The target was a helix-turn-helix transcriptional regulator from Actinomycetes, or possibly one domain of it, and the binder was a nanobody (VHH).

Target sequence: MRRAQHPEVGEITLTGVMAALSDPIRVGVVRVLADGRERGWGDLRAPVAKSTLSHHLRVLRDAGLTRTRQEGTRCFVTLRREELRGRYPGLLEAVLAAAEDEDVGHQVGVRDDAPPSASGGGSS

Starting nanobody: QLQLVESGGGLVQAGGSMRLSCAASRNVIYYLLGWHRQAPGKQRELVAKIFLGFTNYADSVKGRFTISRDNTKNTVYLQMNSLKVEDTAVYYCAARDVYTRQTYWGQGTQVTVSS

Folding the sequences together gives this model.
Amino acid sequence: MRRAQHPEVGEITLTGVMAALSDPIRVGVVRVLADGRERGWGDLRAPVAKSTLSHHLRVLRDAGLTRTRQEGTRCFVTLRREELRGRYPGLLEAVLAAAEDEDVGHQVGVRDDAPPSASGGGSS
Amino acid sequence: QLQLVESGGGLVQAGGSMRLSCAASRNVIYYLLGWHRQAPGKQRELVAKIFLGFTNYADSVKGRFTISRDNTKNTVYLQMNSLKVEDTAVYYCAARDVYTRQTYWGQGTQVTVSS
């Protein structure tokens, strides 16, 4: 039987979620994804090597905080907001509020790309 | 989308009390709720905030103002006691969506403290 890359909601554990959130880069990634928009892995900006950022994204996926979708050679990631709210009401909201208050993970951001058919600007 | 409507402002003498109310158009239990104020010629400043029952106050109002909420009415309150002339401002209700970081604002209510 193939092992799922994303835990089912019932397989998510509190300690798994807390361990995944115990790193400021991973908190920052969650903050960037909090608006519900899907982002390309390559569109995330962080002060770490690309391989380190990829590791953080896999830790978040394996803990059940994010869902990764592969499209060809590109990976895209979303936050599992409604599933986490259902599993742990108020938890993600409290983390996000505290992270904002203490400015945890502020070094993580999102890059914009130029529109594909427009003049020289970026698009995503 | 989310609408906030303040009430309770007006004219009050220094040393007096006043209670502001802010009704939200939908459930705001997981929003960071707050009151801000803006006096003439000054920048808008945070007065008090409440999130999941935890409160925080500006130093200038500690001990005099109390923020509270009633989740069954989707309403947040600001009880203002021992009012001073420097408390005169337009008071704004705010609700911050901690996910999108969007802040929704009411239209504001004038509080005037006379000496």

Residues are numbered sequentially along each chain, not by an antibody scheme. The target's site was largely helical, with nonpolar Ala34, Leu92, Ala94, Leu96 and Ala97 set among acidic Asp35, Glu93 and Glu100 and basic Arg31, Arg81 and Arg85. The nanobody met it with all three binding loops, CDR1, CDR2 and CDR3. All structures and binding changes described here were computational predictions rather than experimental observations.

## Design 1: p.Tyr99Gln

Tyr99, in the binder's CDR3, lay against target Ala34, Arg81, Leu92, Glu93 and Leu96, with a hydrogen bond to Glu93 and a backbone hydrogen bond to Asp35. Substituting glutamine was predicted to destabilize the complex greatly. No reliable binding arrangement emerged, probably because a small amide could not fill the space left by the ring.

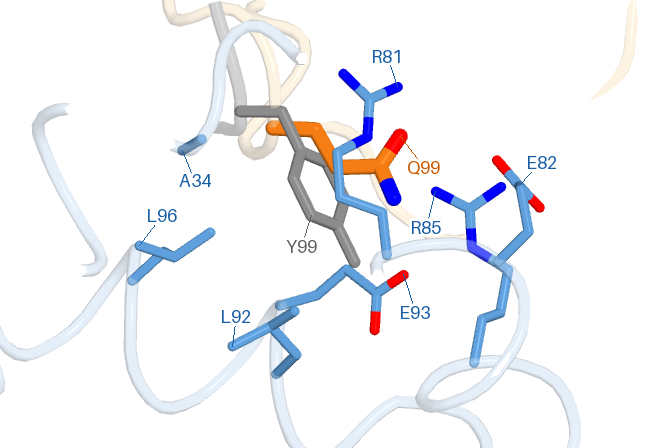
Binder p.Tyr99Gln laid onto the earlier pose, with the old side chain gray, the new one orange and target residues, including Arg81, Glu93 and Leu96, blue. These views use one predicted model apiece and draw its polar contacts as dashes; the discussion ignores those that don't recur across predictions.

## Design 2: p.Thr100Ile

The binder's neighbouring Thr100, which only grazed target Asp35, became isoleucine. The modelled interface improved, and this design became the running best. Ile100 rested against Asp35, and the fuller packing apparently outweighed the loss of a salt bridge between binder Lys49 and target Asp101.

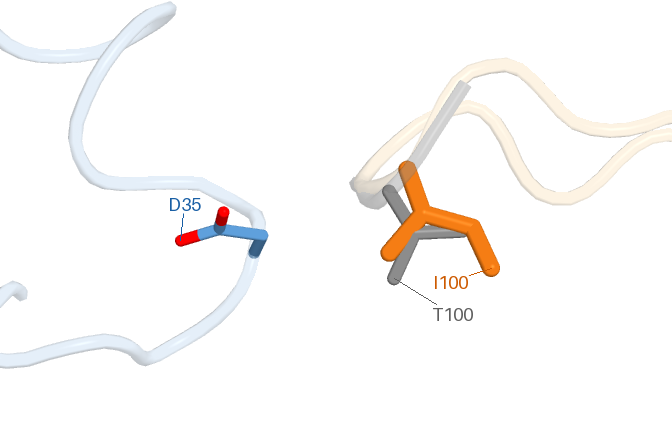
Binder p.Thr100Ile beside target Asp35.

## Design 3: p.Phe51Tyr

In CDR2, Phe51 contacted target Glu93, Ala94 and Ala97. When tyrosine replaced it, predicted affinity decreased. Tyr51 gained a hydrogen bond to the backbone of target Gly90 but lost Ala97, suggesting that accommodating the hydroxyl drew the ring away from useful nonpolar contact.

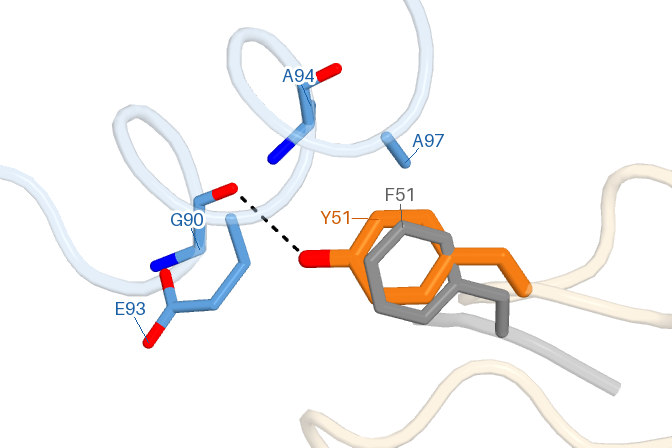
Binder p.Phe51Tyr with target Gly90, Glu93, Ala94 and Ala97.

## Design 4: p.Tyr99Gln

Glutamine again replaced binder Tyr99, now alongside Ile100, where the tyrosine had kept its packing partners and its hydrogen bond to target Glu93. The modelled interaction became much weaker. The nanobody could not be placed with confidence, so Ile100 evidently did not compensate for the missing ring.

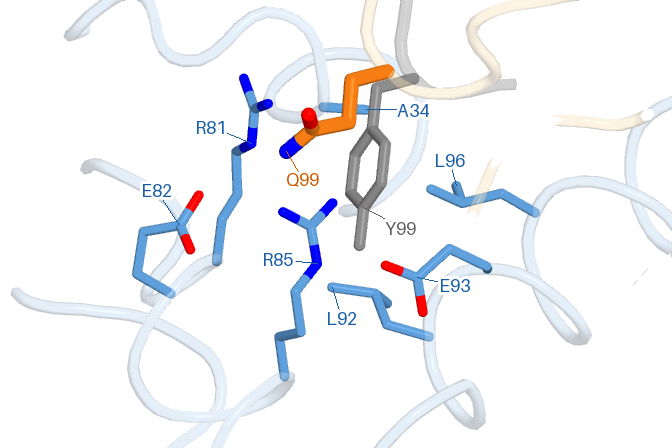
Binder p.Tyr99Gln overlaid on the earlier pose, near target Ala34, Arg81, Leu92 and Glu93.

## Design 5: p.Arg101Ser

Arg101 of CDR3, whose positive charge sat close to that of target Arg31, was shortened to serine. The substitution was predicted to be harmful. Ser101 removed the pairing of like charges but only brushed target Glu100. Arginine's reach and charge may have been worth more at this acid-rich site than the local repulsion cost.

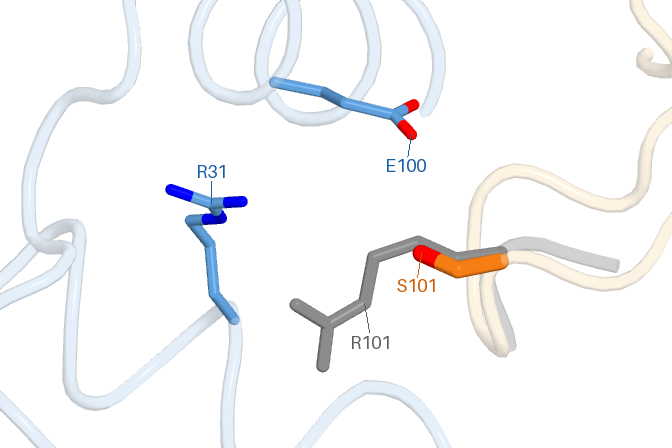
Binder p.Arg101Ser with target Arg31 and Glu100.

## Design 6: p.Ile100Leu

Binder Ile100, resting on target Asp35, was exchanged for its isomer leucine. Predicted affinity was essentially unchanged, and the running best kept isoleucine. Leucine made the same contact, which suggested that the position of the branch mattered little.

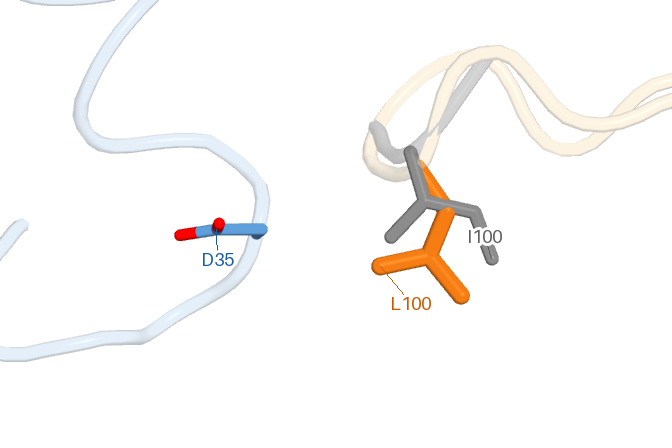
Binder p.Ile100Leu next to target Asp35.

## Design 7: p.Arg101Tyr

Tyrosine took the place of binder Arg101, near target Arg31. The modelled interface deteriorated, although Tyr101 leaned on Arg31 and formed hydrogen bonds with it, including to its backbone. These contacts did not explain the result, but tyrosine, like serine, lacked a positive charge that may have complemented the target's acidic residues.

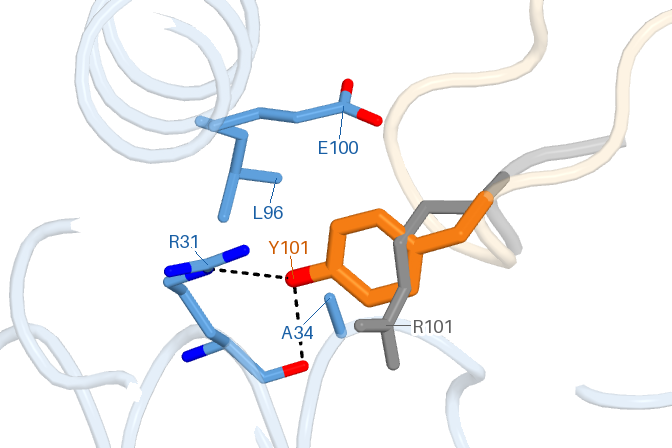
Binder p.Arg101Tyr among target Arg31, Ala34, Leu96 and Glu100.

## Design 8: p.Tyr99Glu

Glutamate replaced binder Tyr99, whose partners included target Arg81, Leu92, Glu93 and Leu96. Predicted affinity decreased sharply, and no dependable pose was found. Any attraction to Arg81 was presumably outweighed by losing the ring and bringing a carboxylate near Glu93 and the leucines.

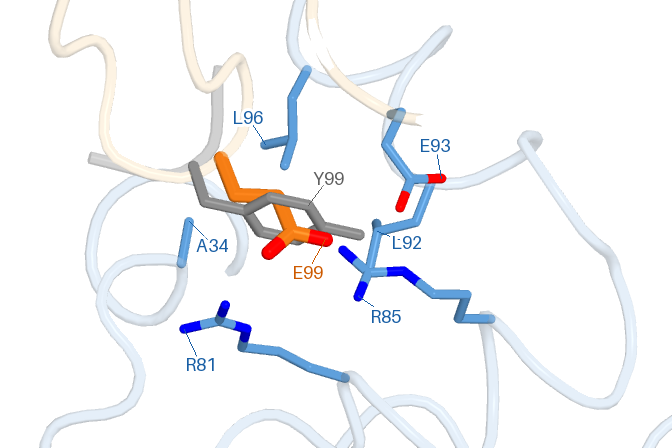
Binder p.Tyr99Glu superimposed on the earlier pose, with target Arg81, Leu92, Glu93 and Leu96.

## Design 9: p.Tyr99Asp

The same binder tyrosine, with its broad packing and hydrogen bond to target Glu93, was changed to aspartate. This was predicted to be very harmful, and the binding geometry became uncertain. Shorter than glutamate and equally charged, aspartate probably suited the partly nonpolar surroundings no better.

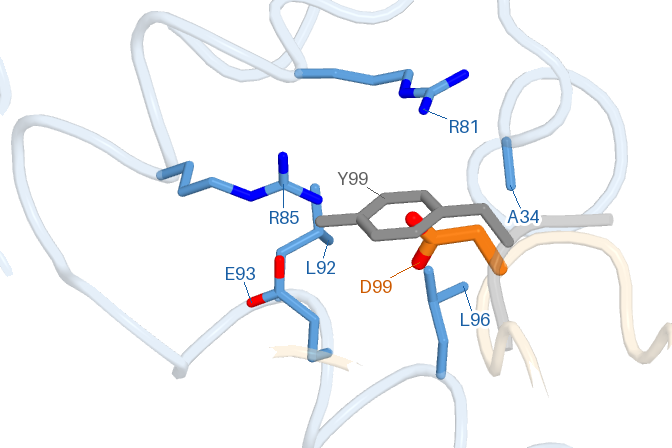
Binder p.Tyr99Asp placed on the earlier pose, near target Ala34, Arg81, Glu93 and Leu96.

## Design 10: p.Ile29Glu and p.Arg96Tyr

Ile29 in CDR1, which had no persistent target contact, became glutamate, while Arg96 in CDR3, salt-bridged to target Glu100, became tyrosine. Together they were predicted to stabilize the complex, and both joined Ile100 in the running best.

Tyr96 lay against Glu100 and hydrogen-bonded to it, Glu29 found no steady partner, and binder Val98 lost contact with target Ala97. A ring offering both packing and a hydrogen bond was a plausible source of the gain, but neither substitution was tested alone, so neither could be credited.

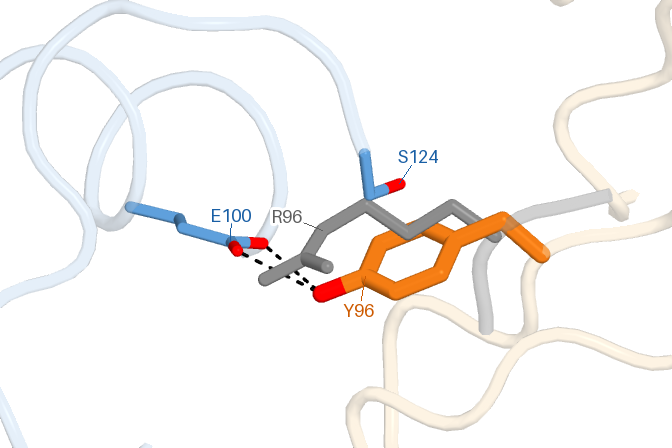
Binder p.Arg96Tyr with target Glu100 and Ser124.

## Design 11: p.Phe51Tyr

In the new running best, binder Phe51 touched target Glu93 and Ala97, and tyrosine was again substituted. The modelled interface deteriorated severely, leaving no trustworthy pose. As in design 3, the hydroxyl seemed poorly accommodated, though the contacts did not reveal why the penalty was larger here.

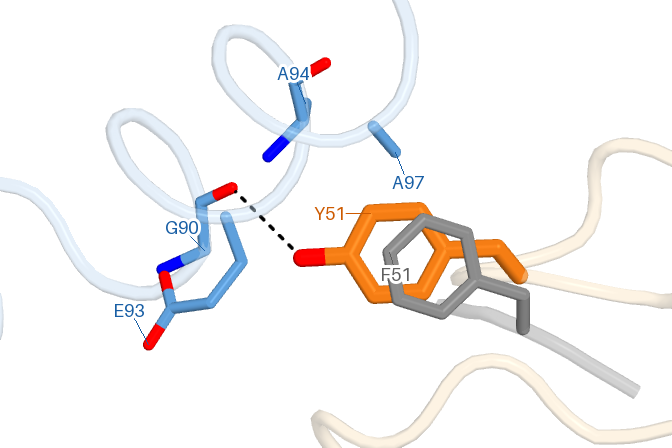
Binder p.Phe51Tyr near target Gly90, Glu93, Ala94 and Ala97.

## Design 12: p.Tyr96Leu

Leucine replaced binder Tyr96, the packing and hydrogen-bonding partner of target Glu100. A large decrease in predicted affinity followed. Leu96 made no lasting contact, and the nanobody shifted: its Phe51 left target Ala97 and its Leu52 left Ala94, while its Val98 reached Ala97. Unlike arginine or tyrosine, leucine offered Glu100 no polar group, which probably removed an anchor.

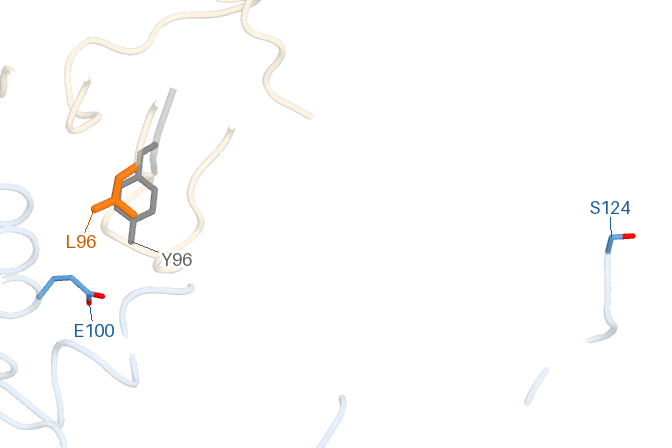
Binder p.Tyr96Leu with target Glu100 and Ser124.

## Design 13: p.Tyr99Glu

Binder Tyr99, still nestled against target Ala34, Arg81, Leu92, Glu93 and Leu96, was again changed to glutamate. The substitution was predicted to destabilize the complex strongly. No convincing arrangement remained, implying that the binder depended on this ring even with Glu29 and Tyr96 present.

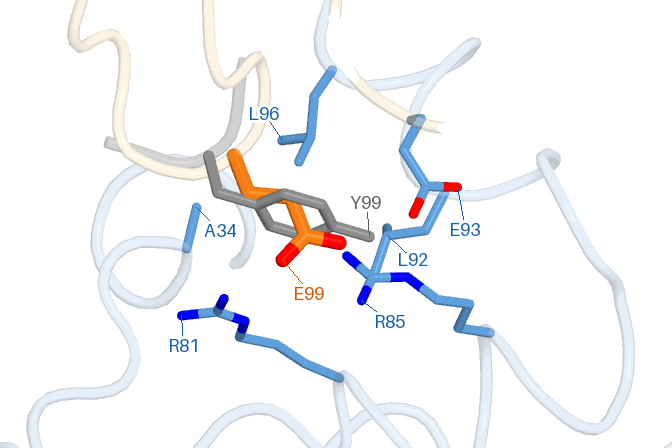
Binder p.Tyr99Glu laid over the earlier pose, among target Ala34, Arg81, Leu92, Glu93 and Leu96.

## Design 14: p.Val98Lys

Val98 of CDR3 sat against target Glu93 and Leu96. With lysine in its place, the modelled interaction grew far weaker and the nanobody had no well-defined position. Despite the acidic residues nearby, a long, charged chain was probably a poor substitute for compact nonpolar packing on Leu96.

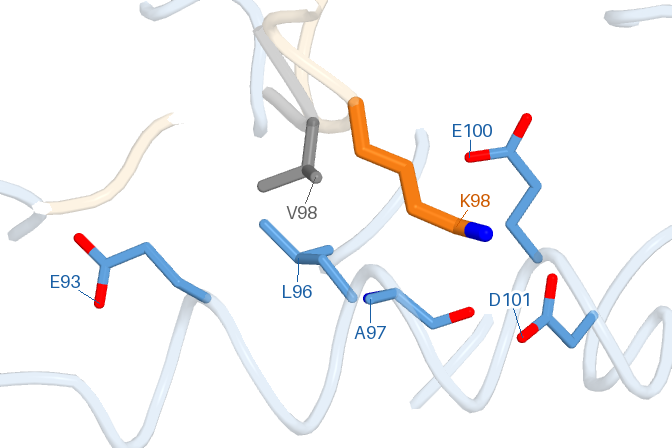
Binder p.Val98Lys overlaid on the earlier pose, with target Glu93, Leu96, Ala97 and Glu100.

## Design 15: p.Leu52Trp

Leu52 of CDR2, in contact with target Gly90 and Ala94, was enlarged to tryptophan. Predicted affinity decreased steeply. Trp52 touched Pro89 and Gly90 but not Ala94, and the nanobody moved so that target Ala97 met binder Val98 instead of Phe51. The bulky ring may have pushed CDR2 out of its seat.

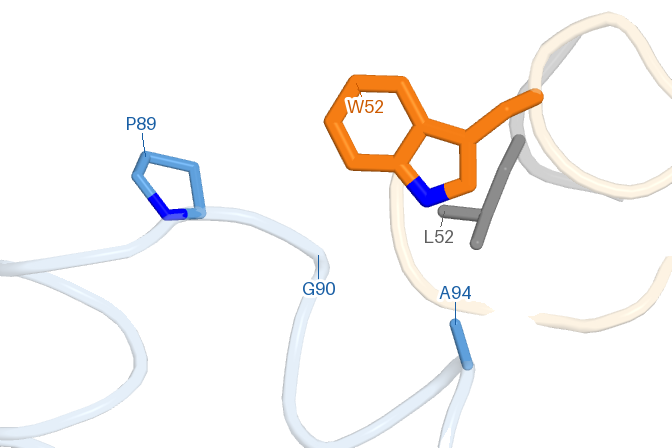
Binder p.Leu52Trp beside target Pro89, Gly90 and Ala94.

## Design 16: p.Val98Ile and p.Ile100Val

Binder Val98, on target Glu93 and Leu96, grew to isoleucine, while binder Ile100, on target Asp35, shrank to valine. The pair weakened the modelled interaction. Ile98 kept its partners and added target Ala97, and Val100 still touched Asp35, so the contacts offered no clear explanation. Crowding at position 98 or reduced surface at position 100 could have been responsible.

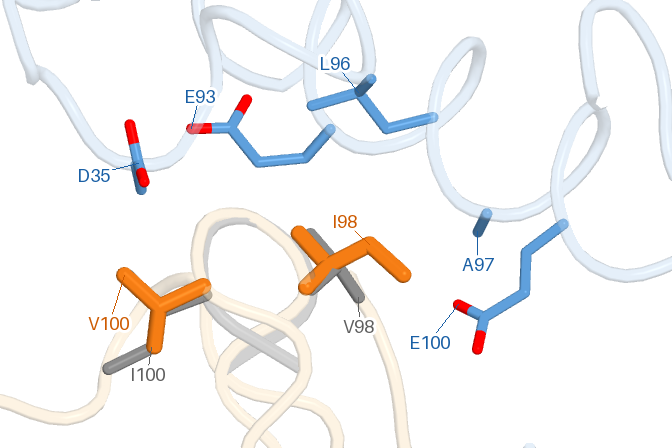
Binder p.Val98Ile and p.Ile100Val with target Asp35, Glu93, Leu96 and Ala97.

## Design 17: p.Leu52His

Histidine was substituted for binder Leu52, which lay on target Gly90 and Ala94. The change was predicted to be harmful. His52 retained only Gly90, and the pose shifted, again passing target Ala97 from binder Phe51 to Val98. Like tryptophan, histidine seemed unable to reproduce leucine's fit against Ala94 with its flat ring.

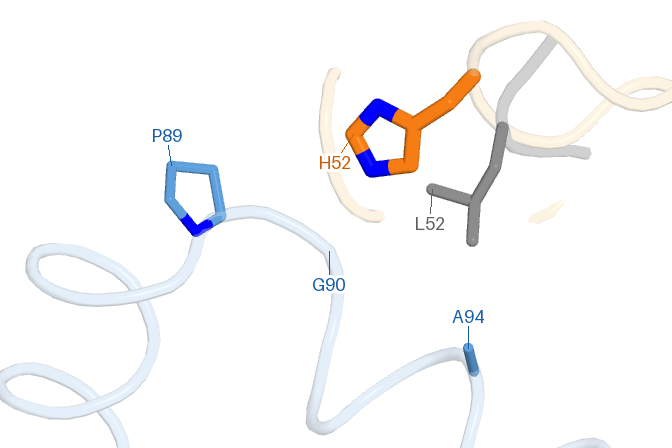
Binder p.Leu52His near target Pro89, Gly90 and Ala94.

## Design 18: p.Phe54Lys

Phe54 of CDR2, which had no consistent contact with the target, became lysine. Predicted affinity increased, making this the running best. Lys54 had no steady partner either, so direct contacts did not account for the gain, although longer-range attraction to the acidic site was one possibility.

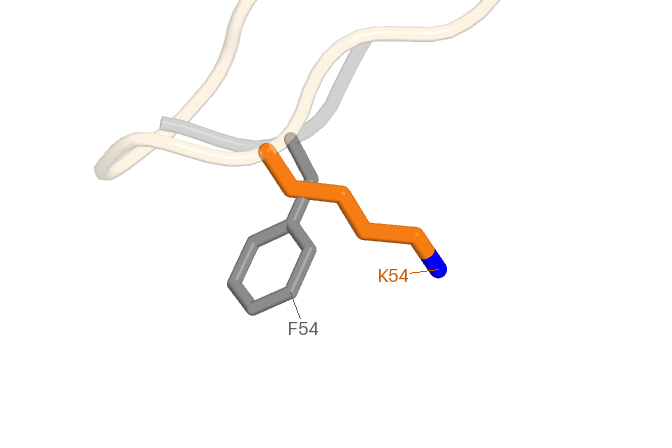
Binder p.Phe54Lys, with no target residue close enough to be drawn.

## What the predictions favored

Design 18 was the best overall, carrying p.Ile29Glu, p.Phe54Lys, p.Arg96Tyr and p.Thr100Ile. Its modelled interaction was far stronger than that of the starting nanobody, and its interface was predicted with moderate confidence.

Final nanobody: QLQLVESGGGLVQAGGSMRLSCAASRNVEYYLLGWHRQAPGKQRELVAKIFLGKTNYADSVKGRFTISRDNTKNTVYLQMNSLKVEDTAVYYCAAYDVYIRQTYWGQGTQVTVSS

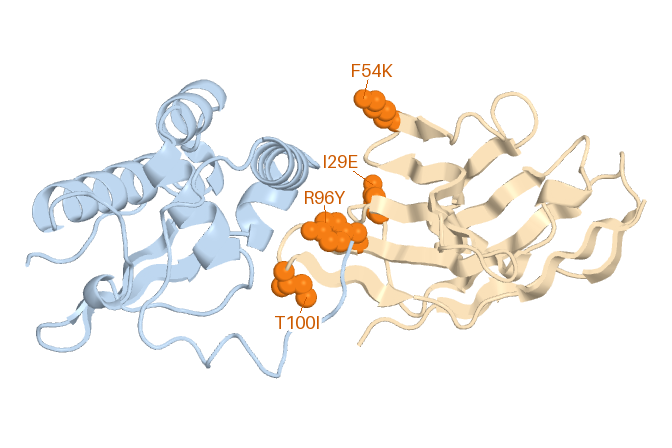
The whole final complex, with the target pale blue, the binder pale orange and side chains that differ from the start shown as orange spheres.

The predictions favored a binder anchored through CDR3. Tyr99 combined broad packing with a hydrogen bond to target Glu93, and Tyr96 offered target Glu100 both a ring and a polar group. Compact valine suited binder position 98, isoleucine or leucine suited position 100, and arginine was preferred at 101 despite the nearby target Arg31. In CDR2, Phe51 and Leu52 supplied nonpolar contact with target Ala97 and Ala94, respectively. Tyr30 of CDR1 touched target Arg85, Pro89, Gly90 and Glu93 but was never varied. Outside the direct contacts, lysine was favored over phenylalanine at binder position 54, while the contribution of Glu29 remained unresolved.

In the binder, the predictions argued against smaller polar or acidic residues at 99, leucine at 96, lysine at 98, serine or tyrosine at 101, an added hydroxyl at 51 and aromatic rings at 52. Extra hydrogen bonds alone did not ensure higher predicted affinity: the favored side chains preserved close packing on the target's helices while offering polar partners to its acidic residues.